# Minibinder edits against a Spirochaetaceae nucleotidyltransferase domain-containing protein

Target, the nucleotidyltransferase domain-containing protein from a Spirochaetaceae bacterium: MNWTAEDTREVAQRRLKKEAVRAAALEQRRSAAHEHAAKLAQEIGAADTTVRRIWGFGSVFDRRLRFREGSDIDLAVEGGSIVAWKMSQQSDWKIDWVELEEQDDSMLRSVQSAGVVLYER

Starting binder: MPPAELRARKERELYREIKRLMARIRARFGDRFYGNPAGPSPESRARRALFQRLFDALYERAYERIFGA

All structures, and all judgements of whether binding rose, fell or held, were computed rather than measured.

## Step 1: G35->Y + Y59->I

With G35->Y + Y59->I, the binder was predicted to bind far worse. It had no reliable placement on the target. Binder loop residue G35 had made a backbone hydrogen bond with target D92, and Y59, on the second helix, had rested against target I82. Losing glycine's flexibility or tyrosine's reach could have been responsible.

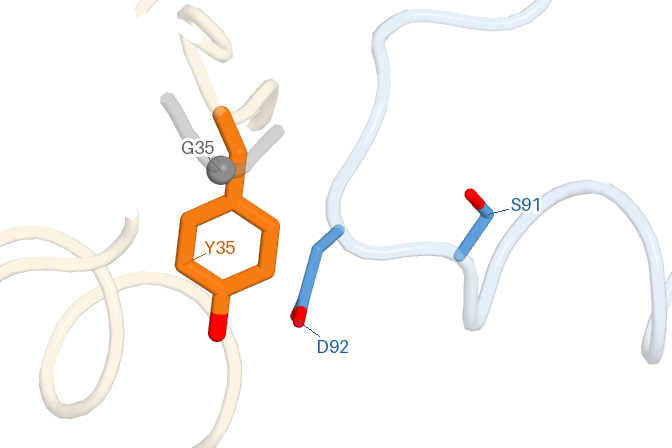
G35->Y near target S91 and D92, with the old side chain gray, the new one orange and target residues blue. Here and below, any dashes link polar atoms that lie close in one sampled model; the text counts only contacts that most of the models share.

## Step 2: I18->Y + Y34->M

Predicted affinity after I18->Y + Y34->M fell far below that of the working design, still the starting sequence. The complex could not be modelled with confidence. On the binder's first helix, I18 had met target I82 and W85, and Y34 had lain against target K94. A tyrosine may have been too bulky for the nonpolar patch under I18.

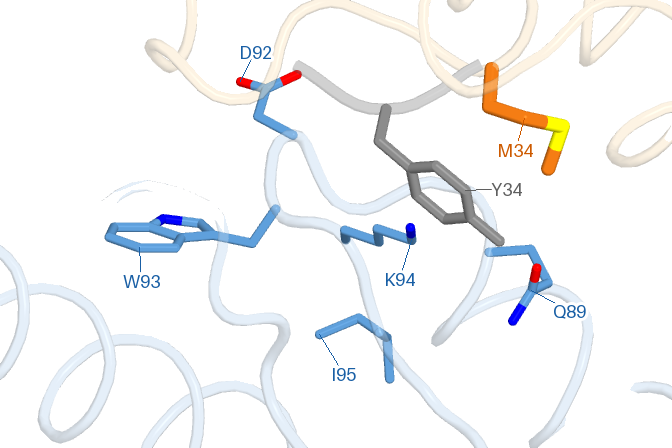
Y34->M laid onto the earlier pose, near target Q89, D92, W93 and K94.

## Step 3: Y15->L + G35->N + F51->W

Y15->L + G35->N + F51->W was flagged as probably looser than the working design. Binder Y15 had touched target S81, I82, W85 and E99, hydrogen-bonding to the last. The shorter, nonpolar leucine kept only I82 and W85. N35 lost the backbone bond to target D92 and merely grazed K94. W51 added target K86 to the existing Q89 and Q90 contacts, apparently too little to compensate.

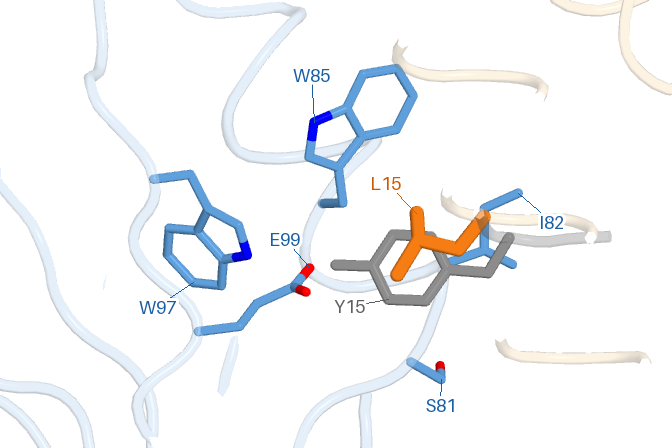
Y15->L with target S81, I82, W85, W97 and E99.

## Step 4: K19->E + S44->G

K19->E + S44->G left the binder with much weaker predicted binding and no dependable pose. Binder K19 had lain across target W85 and formed a salt bridge with E99, so a glutamate would probably face repulsion. Glycine also removed the binder S44 hydroxyl, and S44 had hydrogen-bonded to target D92.

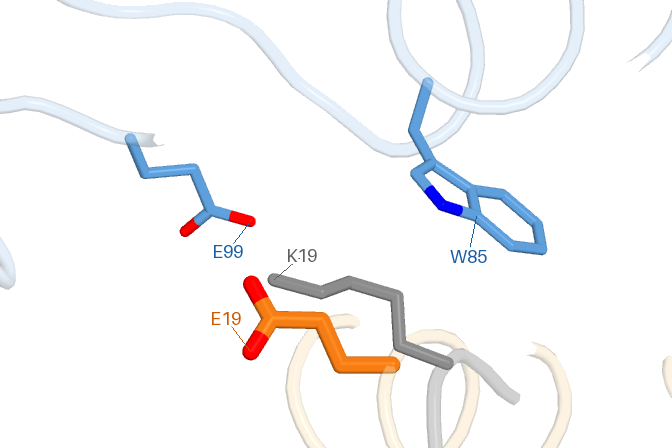
K19->E laid onto the earlier pose, beside target W85 and E99.

## Step 5: K19->R + D31->M + S44->H

Affinity was predicted to diminish with K19->R + D31->M + S44->H. Binder R19 kept the W85 and E99 contacts and added a hydrogen bond to the backbone of target W97, while binder R16 also paired with E99. However, M31 lost the salt bridge to target K94, and H44 the bond to D92. Binder Y34 and P37 also left target K94 and R29, respectively. These losses seemed to outweigh the gains.

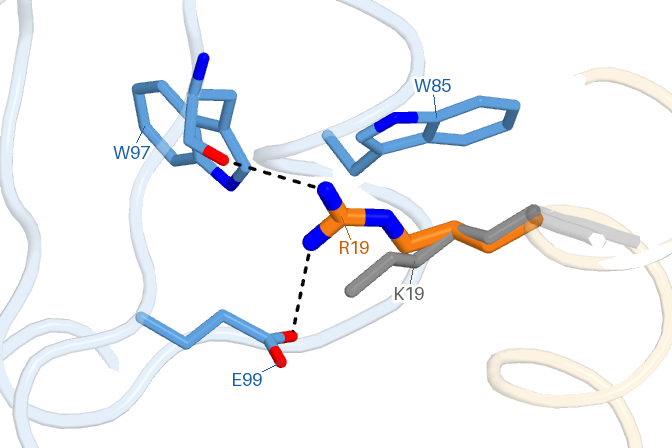
K19->R with target W85, W97 and E99.

## Step 6: M22->K + P40->N

M22->K + P40->N was flagged as probably far looser than the working design. No trustworthy complex emerged. Binder M22 had sat against target W85, and lysine may have put a charge where that contact needed a nonpolar surface. P40 had only brushed target D92, although proline could have helped shape the binder's loop.

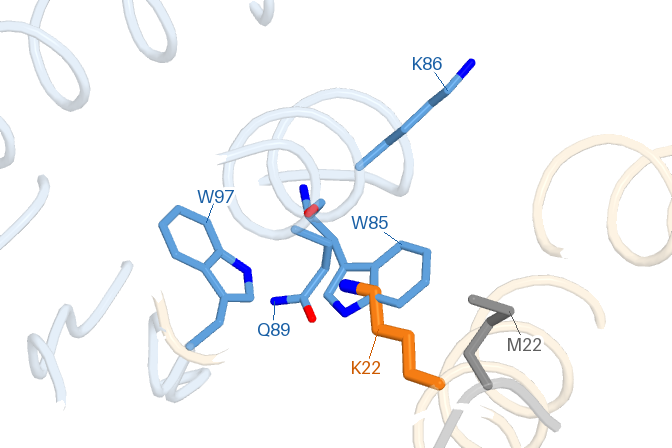
M22->K laid onto the earlier pose, near target W85, K86, Q89 and W97.

## Step 7: P37->E + R48->S + F55->D

As for P37->E + R48->S + F55->D, modelled binding ended up far worse. The binder's position became uncertain. Its P37 had contacted target R29 and W93, R48 had lain along Q90 and paired with D92, and F55 had covered I82, W85 and K86. Serine could not supply arginine's charge, and aspartate seemed a poor substitute for a ring on a largely nonpolar surface.

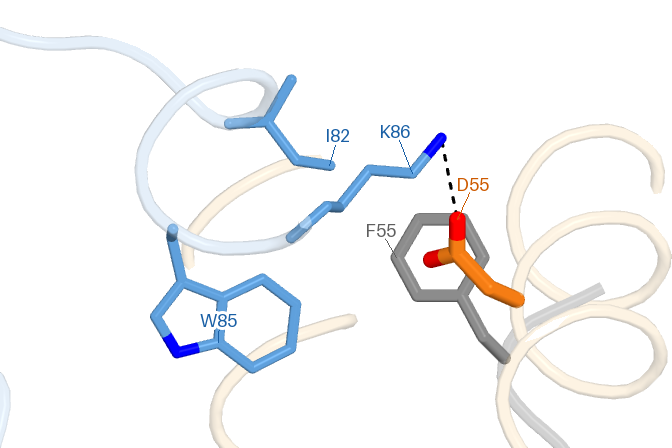
F55->D with target I82, W85 and K86.

## Step 8: R16->Y + K19->Y

Predicted affinity dropped sharply with R16->Y + K19->Y. The binder found no convincing pose. Its R16 had made no lasting contact, whereas K19 had formed the salt bridge to target E99. Removing both positive charges near this acidic residue was a plausible cause.

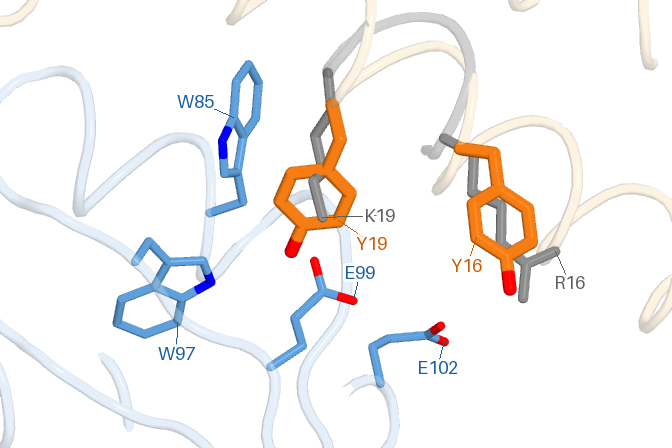
R16->Y + K19->Y laid onto the earlier pose, near target W85, W97, E99 and E102.

## Step 9: R16->K + R48->H + Y59->G

R16->K + R48->H + Y59->G was flagged as likely to bind much more loosely. Its placement was unreliable. Binder position 16 stayed positive, but histidine, shorter and mostly neutral, was unlikely to reproduce the R48 salt bridge to target D92. Glycine removed the ring that had met target I82 and may have destabilized the binder's helix.

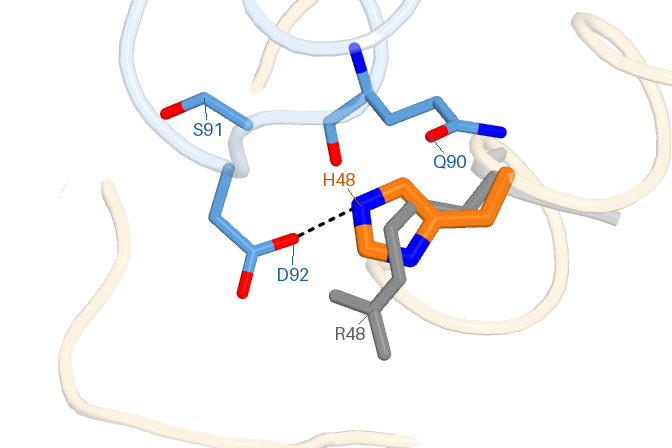
R48->H with target Q90, S91 and D92.

## Step 10: Y15->L + P37->L

With Y15->L + P37->L, the binder was expected to bind worse. As in step 3, binder L15 retained target I82 and W85 but lost S81 and E99. L37 moved from target R29 and W93 to G70 and K94. Binder S44 settled against target D92, but G35 lost its backbone bond there. Either the shorter side chain at 15 or the altered loop could explain the decline.

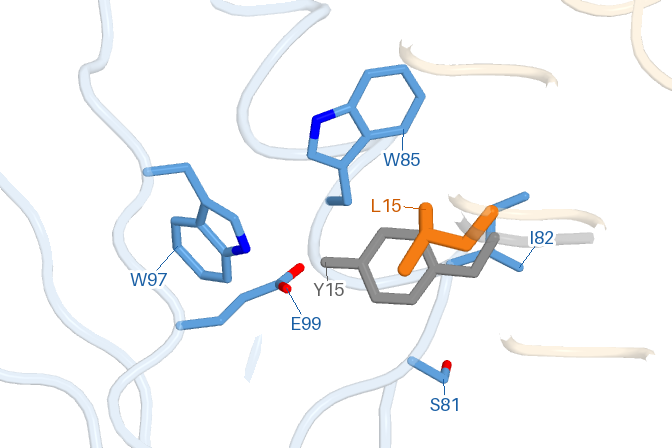
Y15->L with target S81, I82, W85, W97 and E99.

## Step 11: K19->F + Q52->T + F55->D

Computed affinity for K19->F + Q52->T + F55->D was far below the working design's. No credible binding arrangement was found. Binder F19 could not form a salt bridge with target E99, and threonine may have been too short to preserve the Q52 hydrogen bond to target Q90. D55 again put a charge where a ring had covered target I82 and W85.

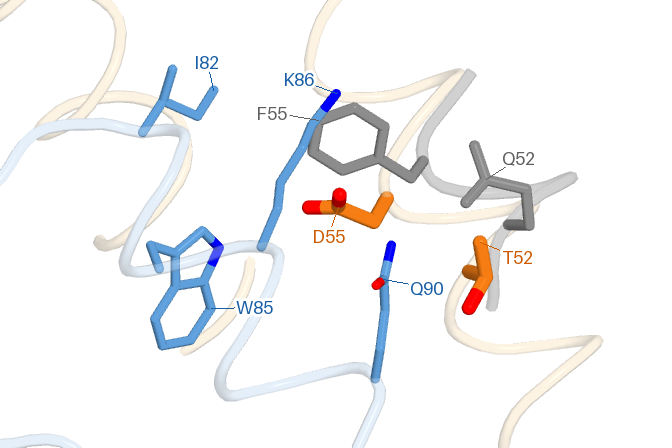
Q52->T + F55->D with target I82, W85, K86 and Q90.

## Step 12: Y34->W + R48->W

Y34->W + R48->W was flagged as probably looser. Binder W34 met target Q89 instead of K94, which binder R26 now touched. W48 kept the contact with target Q90 but lost the D92 salt bridge. Binder G35 switched its backbone bond from target D92 to S91, P37 left R29, and Q52 lost its bond to Q90. The larger rings apparently did not repay the lost polar contacts.

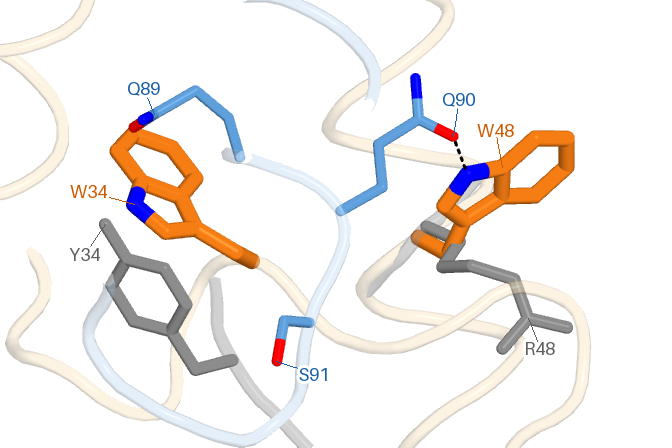
Y34->W + R48->W, with the old binder laid onto the new pose, near target Q89, Q90 and S91.

## Step 13: Y15->F + Y34->M + P40->H

Y15->F + Y34->M + P40->H gave worse predicted binding. Binder F15 touched the same residues as tyrosine but lacked the hydrogen bond to target E99. That suggested the hydroxyl mattered, though the edit was not isolated. H40 lost a faint contact with target D92. M34 still rested on target K94, hinting that I18->Y had been the more disruptive edit in step 2.

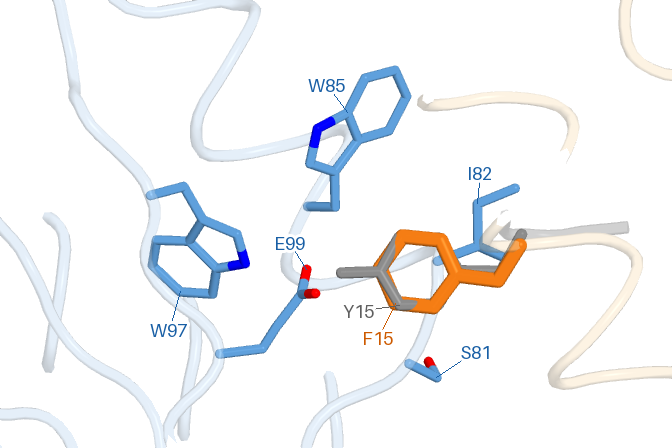
Y15->F with target S81, I82, W85, W97 and E99.

## Step 14: N36->E + A38->S

Predicted affinity improved greatly with N36->E + A38->S, and this variant became the working design. Binder A38 had only skimmed target R29. S38 hydrogen-bonded to R29 through its own backbone, lay against target K94 and bonded to the K94 backbone. E36 traded a marginal contact with target D92 for one with K94, whose charge it may have complemented.

The binder's backbone bond to target D92 passed from G35 to G39, and P37 left R29. Binder P40 came against target W93, and S44 against D92. A better-seated loop probably explained the gain, though neither edit was tried alone.

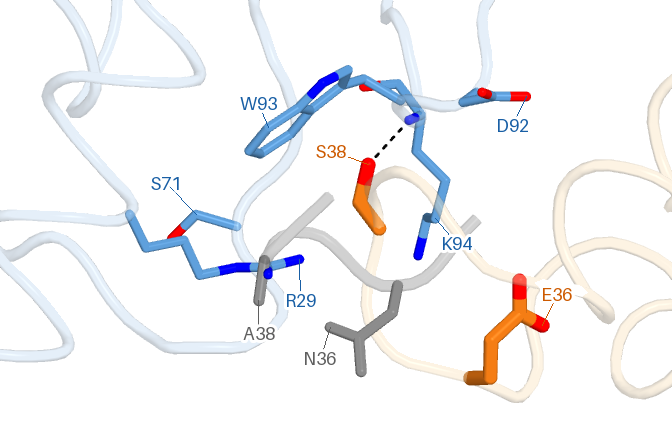
N36->E + A38->S, with the old binder laid onto the new pose, near target R29, D92, W93 and K94.

## Step 15: K19->Y + R45->Q + R48->G

K19->Y + R45->Q + R48->G was flagged as probably far looser than the new working design. The pose was no longer dependable. Binder R45 had been at the fringe of target D92, while R48 had paired with D92, touched Q90 and S91, and bonded to the Q90 backbone. Together with K19->Y, the edits stripped positive charge from beside both target D92 and E99, a likely cause.

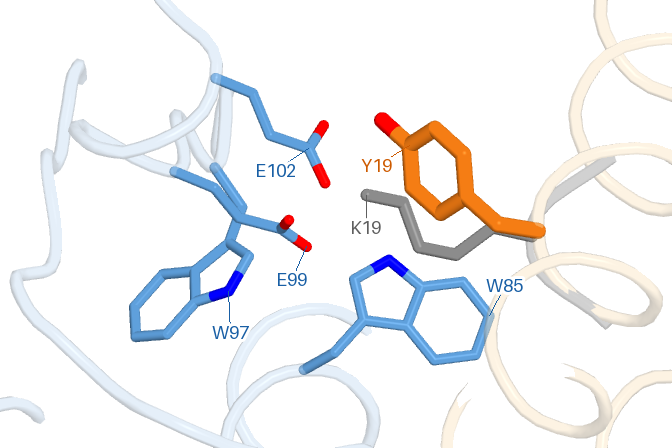
K19->Y laid onto the earlier pose, near target W85, W97, E99 and E102.

## Step 16: P37->Y + S44->K + F51->Y

As for P37->Y + S44->K + F51->Y, the binder was predicted to bind much worse. It could not be placed reliably. Binder P37 no longer had a stable contact but may have shaped the loop. Lysine could have crowded the spot where S44 met target D92. Tyrosine added a hydroxyl where F51 had fitted among target W85, K86, Q89 and Q90. The contacts did not single out a cause.

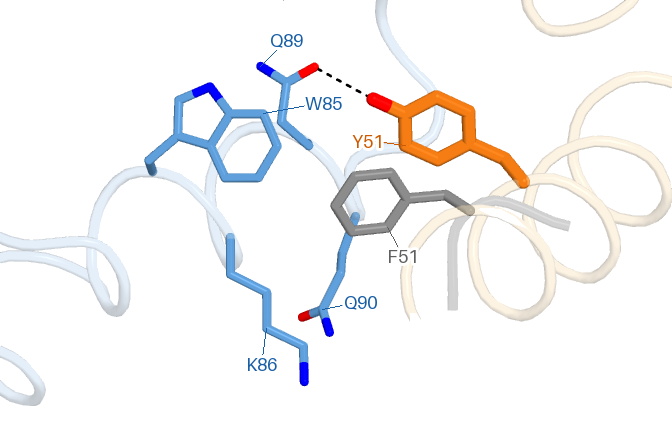
F51->Y with target W85, K86, Q89 and Q90.

## Step 17: K19->R + Q52->N + A62->V

Predicted affinity rose with K19->R + Q52->N + A62->V, and all three edits joined the working design. Binder R19 kept target W85 and E99 and again reached the W97 backbone, as arginine's branched tip can serve several partners. N52 preserved the hydrogen bond to target Q90, and V62, like alanine, made no persistent contact. Arginine was the likeliest contributor, this time without the losses seen in step 5, but it was not isolated.

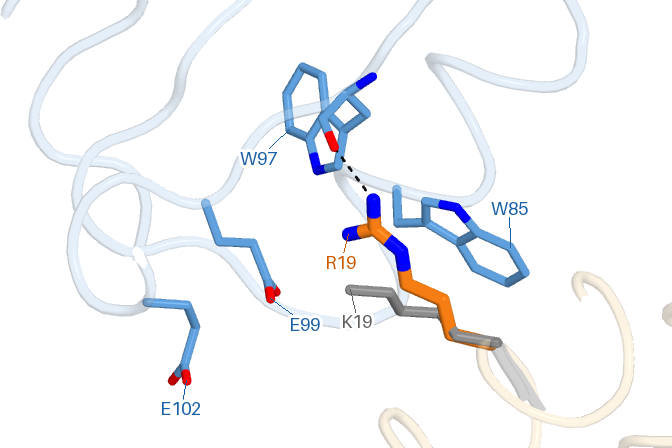
K19->R with target W85, W97, E99 and E102.

## Step 18: G35->E + S38->F + N52->G

G35->E + S38->F + N52->G was flagged as probably much looser than the working design. Binder F38 lost serine's hydrogen bonds to target R29 and K94 and only grazed R29 and W93. E35 lost a faint K94 contact, and G52 lost the bond to target Q90. Binder Y34 gained contact with K94, but P40 left W93. The loop appeared to have come unseated.

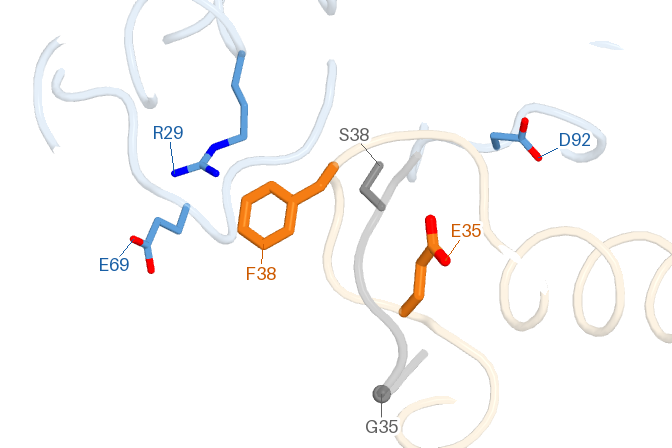
G35->E + S38->F, with the old binder laid onto the new pose, near target R29, E69 and D92.

## Final design

The best design came from step 17 and carried K19->R + N36->E + A38->S + Q52->N + A62->V. It was predicted to bind far better than the start, with a confidently modelled interface.

Final binder: MPPAELRARKERELYREIRRLMARIRARFGDRFYGEPSGPSPESRARRALFNRLFDALYERVYERIFGA

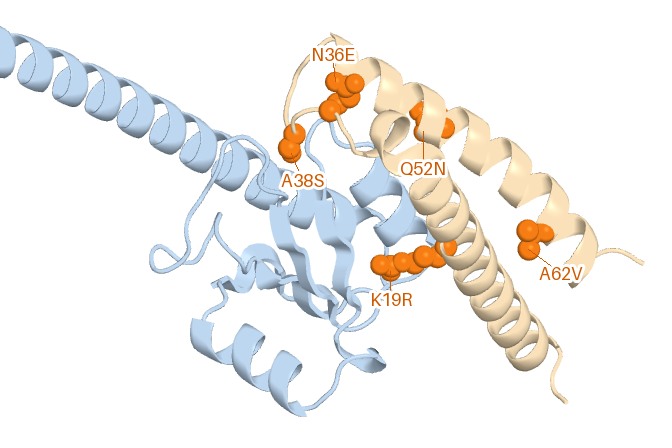
The final complex, with the target pale blue, the binder pale orange and side chains that differ from the start as orange spheres.

## What the target wants from a binder

The predictions favored nonpolar cover over target I82 and W85, supplied by binder Y15, I18, M22, F51, F55 and Y59. Around it they favored charge matching: binder R19 with target E99, R48 with D92 and, in the final model, R16 with E102. Hydrogen bonds from binder Y15 to target E99, R26 to Q89 and N52 to Q90 bordered the patch.

Along target D92, W93 and K94, the favored binder had a close-fitting loop with a small polar residue at 38, followed by G39 and P40, and a small S44 beside D92.

The predictions disfavored variants with charges at binder positions 22 or 55, acidic or aromatic residues at 19, bulk at 18, 38 or 44, or loss of the Y15 hydroxyl or R48. Every step combined edits, so these preferences for single positions remained inferences.